Biochemist: The target is the chemotaxis protein CheW from Rhodobacterales: MFETNTTVDEVQKTYLTCGLGDEKVALPVVRVKEILDPKPVTPLPHTPDFLLGYIDLRGESILVADLRLLLARPYRDNEPDTRIIVLLVNVAGKEHAVGLRADRVFEVTRLDDDRLEEFASEGLLNWDNRMVAGVGRRDGGFVTVLNLDGMFSTGVISEFHQQVGADQDAYREAG

The starting design is a 66-residue minibinder: SREERRRRNIRLFLRLARELLEELERLAAEFGEGSAEVRAAKARFVAELERLAANEPLLRPFRFRR

This is the structural model for those sequences.
Amino acid sequence: MFETNTTVDEVQKTYLTCGLGDEKVALPVVRVKEILDPKPVTPLPHTPDFLLGYIDLRGESILVADLRLLLARPYRDNEPDTRIIVLLVNVAGKEHAVGLRADRVFEVTRLDDDRLEEFASEGLLNWDNRMVAGVGRRDGGFVTVLNLDGMFSTGVISEFHQQVGADQDAYREAG
Amino acid sequence: SREERRRRNIRLFLRLARELLEELERLAAEFGEGSAEVRAAKARFVAELERLAANEPLLRPFRFRR
Repeated sequence: MFETNTTVDEVQKTYLTCGLGDEKVALPVVRVKEILDPKPVTPLPHTPDFLLGYIDLRGESILVADLRLLLARPYRDNEPDTRIIVLLVNVAGKEHAVGLRADRVFEVTRLDDDRLEEFASEGLLNWDNRMVAGVGRRDGGFVTVLNLDGMFSTGVISEFHQQVGADQDAYREAG
Repeated sequence: SREERRRRNIRLFLRLARELLEELERLAAEFGEGSAEVRAAKARFVAELERLAANEPLLRPFRFRR
């Protein structure tokens, strides 16, 4: 007798799918806090190119990374479909809100057959395999599932707070 | 405005999805996975998540499988 049909399991297998040119990536829906329309990002000096800077979200400064640049794709300016996805990531045992700018957002869905295959990085020699959790399909097309905690390091988060000079509340509340 | 309501509904959906994981795990640990408390909470979360999903095109593909 199998007692495996749980609502928790189904939500854990649900993703927000996003566009990156003609490619699709997926983010676990339970890590998504909010989806914002495109807005100007305040630059930070002396940061890697993939860190666009930060935005203000209801009094909280949120570091924004560019998904295209994180995945070694050409830069693209904001367009009407561009979205900033606010994500919850865990770094050194602490939860942080960070923004990820994507070309567009498609849907919240489960992947085909709930199947996620391990990622072989042969075609991504310049990539850290820790940034990819696996590969699935949606309506037959490939979808790359990102490993969010592998994309943001303690050093990145620490540098952000130092540069912004943020005496920000560490509250992850509520909202 | 209509766009403010859309953003609010999506934000609520996302929040409930996260709360579902935490709350059901807590109730299962306290009362057992087959308890009336867990079943009642599952029904409540599923109903609300599916209602929100039906109202927003981005969320519409979301379905609990049976």

Where do they meet?

Structural biologist: The binder's first helix lies against the target's helical Thr7, Val8 and Val11 and reaches the strand around Glu34. The binder's tail pairs with the backbone of target Val108. All structures and binding outcomes here are predictions, untested by experiment.

Biochemist: What happens if the binder takes Leu21 to Ile, Lys42 to Gly and Val46 to Ala?

Structural biologist: The modelled interaction gets much weaker, and the variant cannot be placed reliably. Leu21 ordinarily touches target Val8, Val11, Gln12 and Val30, while Lys42 and, marginally, Val46 meet target Thr7. Glycine may loosen the second helix, but the three effects are inseparable. The starting design remains our reference, the best so far.

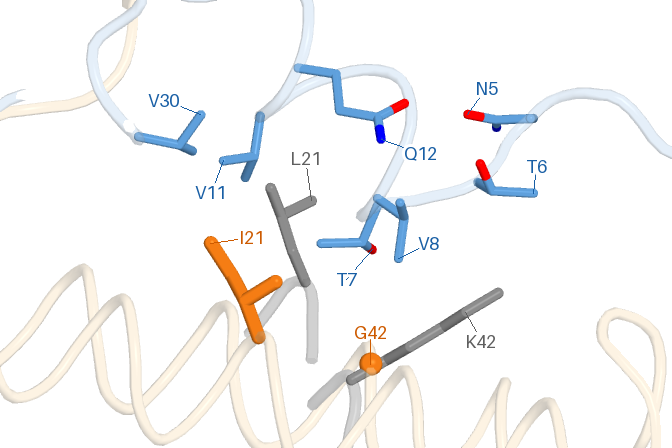
Leu21 to Ile and Lys42 to Gly are overlaid on the reference pose near target Thr7, Val8 and Val11, with old side chains gray, new ones orange and target residues blue. These views use one predicted model apiece and draw its polar contacts as dashes; the discussion ignores those that don't recur across predictions.

Biochemist: And Leu14 to Phe with Leu58 to Ile?

Structural biologist: The modelled interaction gets stronger, making this the reference. Where Leu14 meets target Val32 and Glu34, Phe14 reaches Val29, Val32, Lys33, Ile35 and Val108. Binder residue 58 keeps its backbone hydrogen bond but shifts from target Val105 to Phe106, and binder Glu25 gains a hydrogen bond to target Gln12. The ring plausibly fills a hydrophobic patch better, though neither mutation is tested alone.

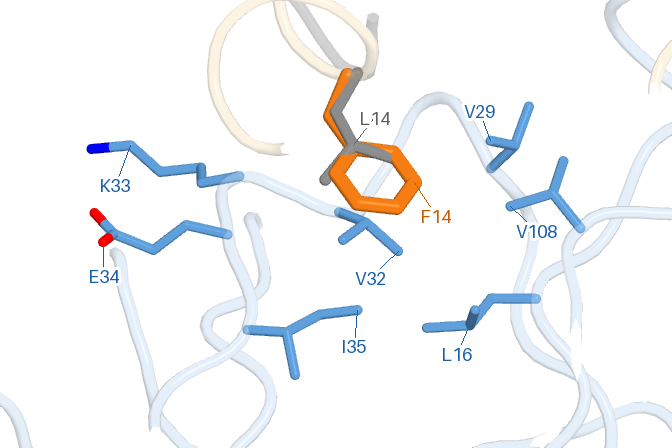
Leu14 to Phe is shown among target Val29, Val32, Ile35 and Val108.

Biochemist: What about Arg11 to Gln?

Structural biologist: That weakens the modelled interaction, so Arg11 stays. Glutamine hydrogen-bonds to target Glu34 but cannot reproduce arginine's salt bridge there. The charge pair seems worth having despite the target's positive Arg58 nearby.

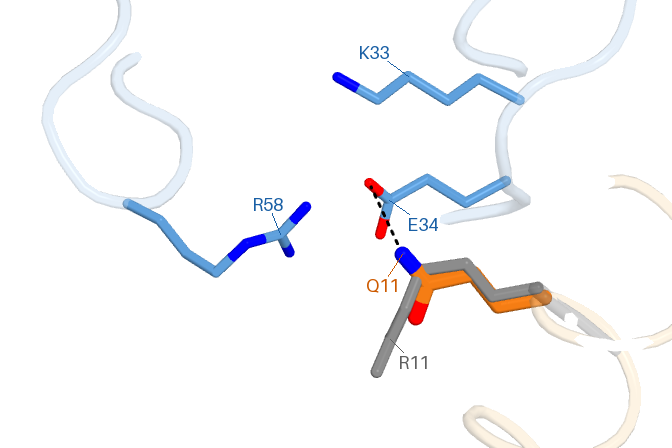
Arg11 to Gln appears beside target Glu34 and Arg58.

Biochemist: Suppose we combine Phe14 to Tyr, Glu33 to Leu and Ile58 to Leu.

Structural biologist: The modelled interaction becomes far weaker, with no dependable arrangement. Binder Glu33 only grazes the target, and the starting design accommodates Leu58. Suspicion therefore falls on burying tyrosine's hydroxyl in a largely nonpolar patch, although this variant cannot prove it.

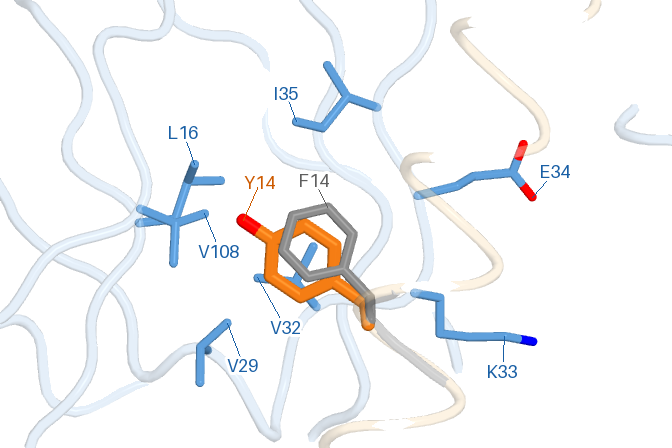
Phe14 to Tyr is overlaid on the reference pose near target Val29, Val32 and Ile35.

Biochemist: How do Glu33 to Gln and Phe64 to Arg fare?

Structural biologist: They leave the modelled interaction much weaker and the binder's position uncertain. In the reference, Phe64 rests against target Glu10 and Val11. Trading that ring for a charge probably costs more than altering the binder's peripheral Glu33, but both change together.

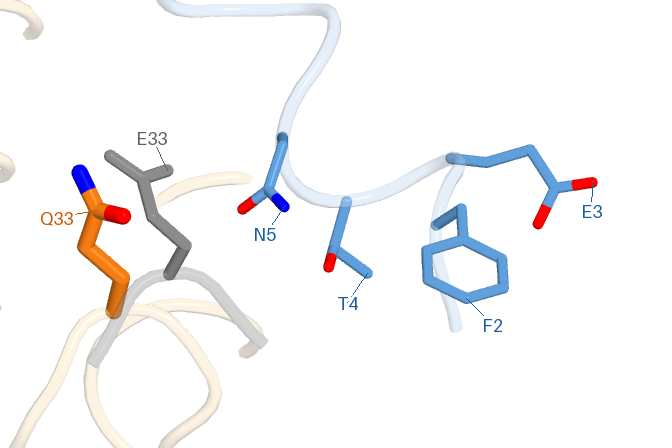
Glu33 to Gln is drawn with target Thr4 and Asn5.

Biochemist: What does Val38 to Tyr do?

Structural biologist: It makes the modelled interaction much stronger and becomes the reference. Val38, in the second helix, has no consistent target contact, and tyrosine only brushes target Val8. Binder Leu20 gains packing against target Thr7 and Val8, while Glu25 loses its hydrogen bond to target Gln12 and Ile58 leaves target Phe106. These small shifts don't explain so large a gain.

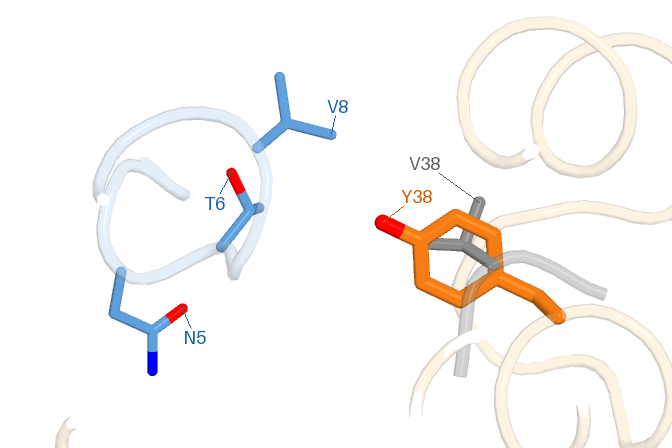
Val38 to Tyr is shown near target Asn5, Thr6 and Val8.

Biochemist: Take Phe13 to Met, Pro61 to Lys and Arg65 to Lys.

Structural biologist: A far weaker modelled interaction results, without a trustworthy pose. In the reference, Phe13 touches target Val108, Pro61 touches target Glu107, and Arg65 contacts target Glu10 and forms a salt bridge with Asp114. Lost aromatic packing, a floppier tail or altered charge pairing could each contribute.

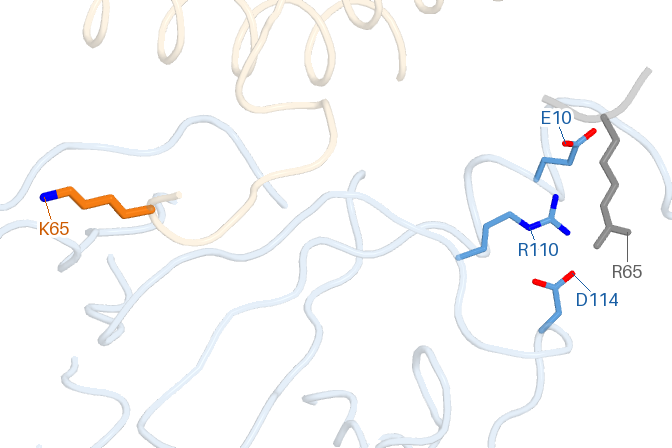
Arg65 to Lys is overlaid on the reference pose beside target Glu10, Arg110 and Asp114.

Biochemist: And Arg11 to Pro with Leu20 to Tyr?

Structural biologist: The modelled interaction gets much weaker, and no clear placement emerges. Proline cannot form the salt bridge to target Glu34 and tends to break helices. Tyrosine may also crowd target Thr7, Val8 and Val11, where Leu20 fits. Either could be responsible.

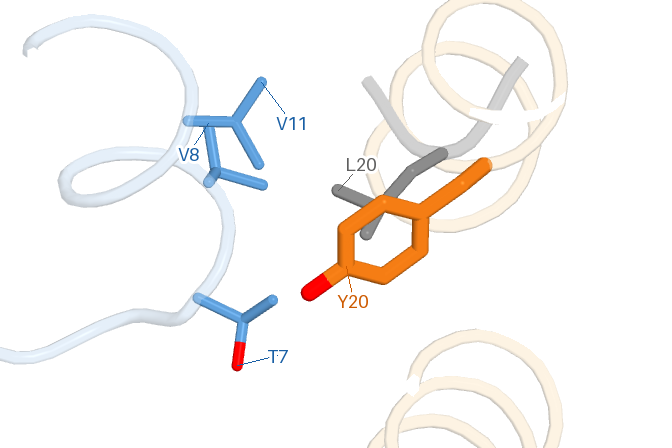
Leu20 to Tyr is overlaid on the reference pose against target Thr7, Val8 and Val11.

Biochemist: What about Leu21 to Val, Asn55 to Ala and Ile58 to Leu?

Structural biologist: Together they strengthen the modelled interaction, and all three enter the reference. Val21 keeps target Val8, Val11 and Gln12 but no longer reaches Val30. Leu58 adds packing against target Glu107 and retains the backbone bond to Val108. Binder residue 55 makes no lasting contact in either form, though alanine may favor its helix. No single mutation can take the credit.

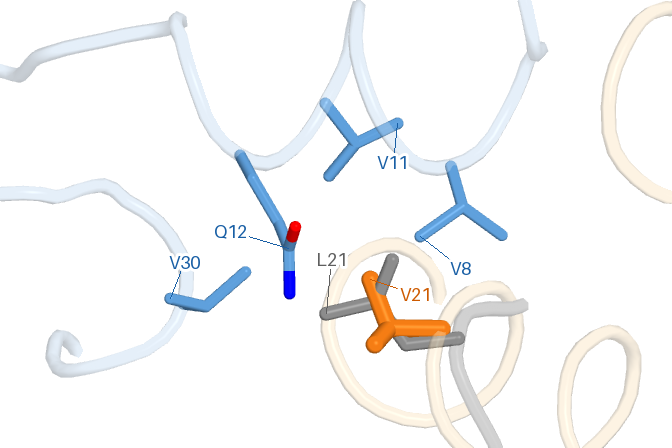
Leu21 to Val appears with target Val8, Val11, Gln12 and Val30.

Biochemist: How does Phe14 to Ile with Lys42 to Tyr compare?

Structural biologist: The modelled interaction is far weaker, and the binder sits differently. Ile14 leaves phenylalanine's patch and merely skims target Glu23, Leu71, Val132 and Thr144. Binder residue 42 trades target Thr7 for glancing contacts with Glu117 and Ala120. Losing the ring may remove an anchor, though Tyr42 could also matter.

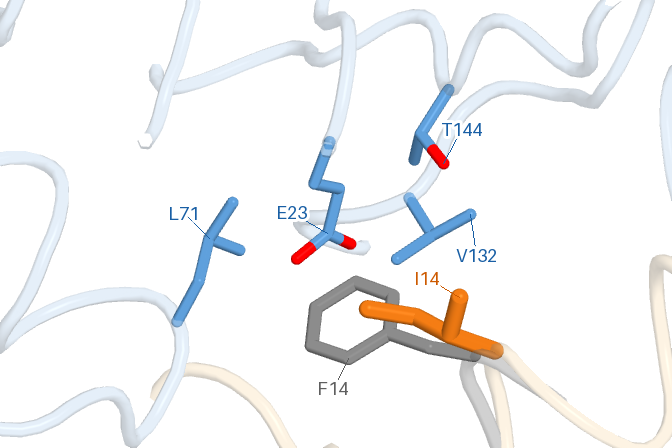
Phe14 to Ile is shown near target Glu23, Leu71, Val132 and Thr144, with the old binder overlaid on the new pose.

Biochemist: Consider Arg11 to Lys, Phe14 to Val and Arg63 to Tyr.

Structural biologist: The modelled interaction weakens greatly, leaving no reliable structure to inspect. Lysine preserves the charge facing target Glu34, and Arg63 scarcely meets target Glu10, so shrinking Phe14 is a plausible but unproven cause.

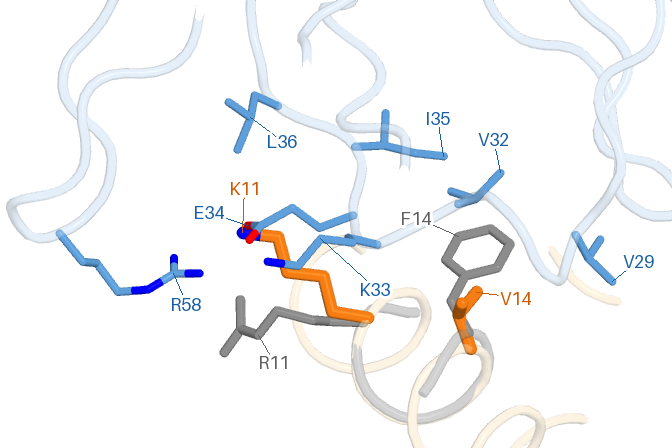
Phe14 to Val and Arg11 to Lys are overlaid on the reference pose near target Val32, Glu34 and Ile35.

Biochemist: And Phe14 to Val alone?

Structural biologist: That suffices to make the modelled interaction much weaker. Valine retains target Val32 and Lys33 but loses Val29, Ile35 and Val108. Binder Ile10 picks up target Ile35 without making up the loss. Valine appears too small to span this patch.

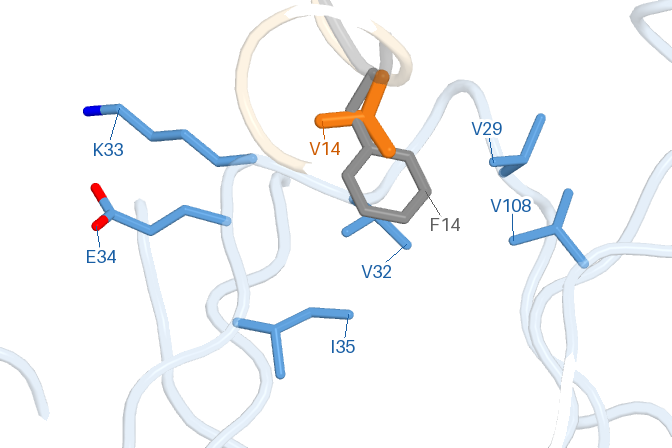
Phe14 to Val is drawn among target Val29, Val32, Lys33, Ile35 and Val108.

Biochemist: What follows from Glu33 to Ala, Phe62 to Val and Arg66 to Gln?

Structural biologist: The modelled interaction is essentially unchanged, so the reference stands. Val62 gives up target Thr14 but keeps Val108, which binder Leu58 now also packs against. Binder residues 33 and 66 have little or no contact before or after, which may explain their tolerance.

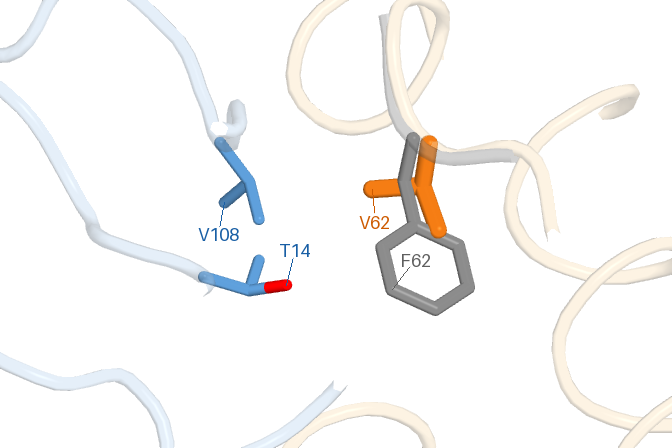
Phe62 to Val appears beside target Thr14 and Val108.

Biochemist: What about Val21 to Asp?

Structural biologist: The modelled interaction gets much weaker. Aspartate hydrogen-bonds to target Gln12 and touches Val30, but loses valine's contacts with Val8 and Val11. Binder Leu20 and Glu25 also lose target Val8. A carboxylate is probably costly to bury against this greasy helix face.

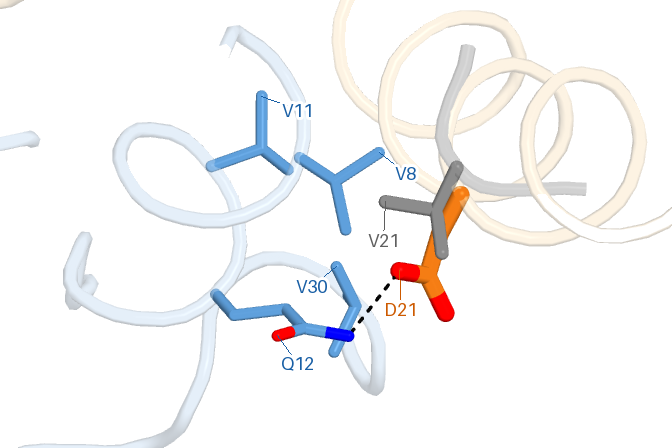
Val21 to Asp is shown with target Val8, Val11, Gln12 and Val30.

Biochemist: And Arg18 to Lys?

Structural biologist: The modelled interaction holds about level, and the reference keeps arginine. Lysine still meets target Leu88, loses Val30 and the hydrogen bond to Val32's backbone, and gains a salt bridge to target Glu95. The exchanges seem to balance.

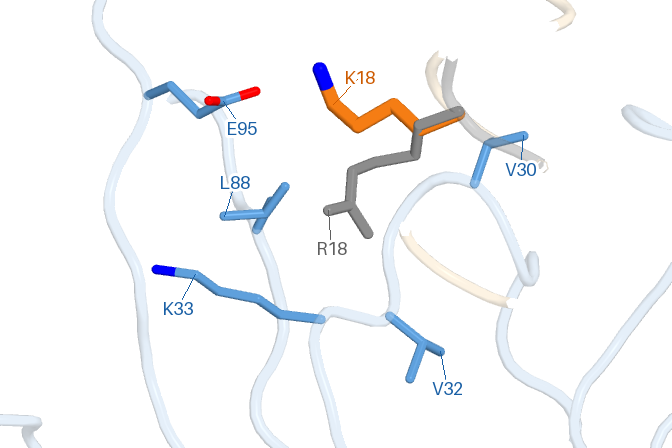
Arg18 to Lys is drawn near target Val30, Val32, Leu88 and Glu95.

Biochemist: Which design comes out best overall?

Structural biologist: The one carrying Phe14, Val21, Tyr38 and Ala55, with position 58 back to leucine. Its interface is confidently predicted, and its modelled interaction is much stronger than the starting design's: SREERRRRNIRLFFRLARELVEELERLAAEFGEGSAEYRAAKARFVAELERLAAAEPLLRPFRFRR

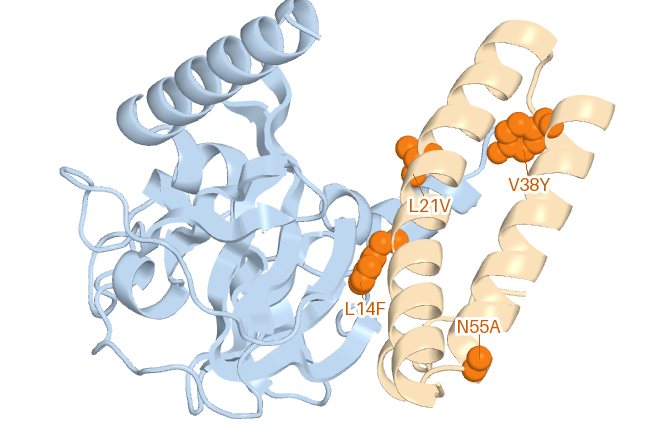
The final complex shows the target in pale blue and the binder in pale orange, with side chains that differ from the start as orange spheres.

Biochemist: So what does this target want from a binder?

Structural biologist: The predictions favor phenylalanine at binder position 14, spanning target Val29, Val32, Ile35 and Val108. They favor aliphatic side chains at binder positions 20 and 21 against target Val8 and Val11, and arginine at 11 opposite target Glu34. Tyrosine at binder position 38 helps greatly, for unclear reasons, while 18 accepts arginine or lysine.

The favored designs also keep binder residue 58 paired with the backbone of target Val108. Binder Phe13, Pro61, Phe64 and Arg65 look worth preserving, though, like Leu20, they change only in combinations, whereas Phe62 appears able to shrink. The predictions argue most clearly against a small side chain at binder position 14, a negative charge at 21, and losing the positive charge at 11.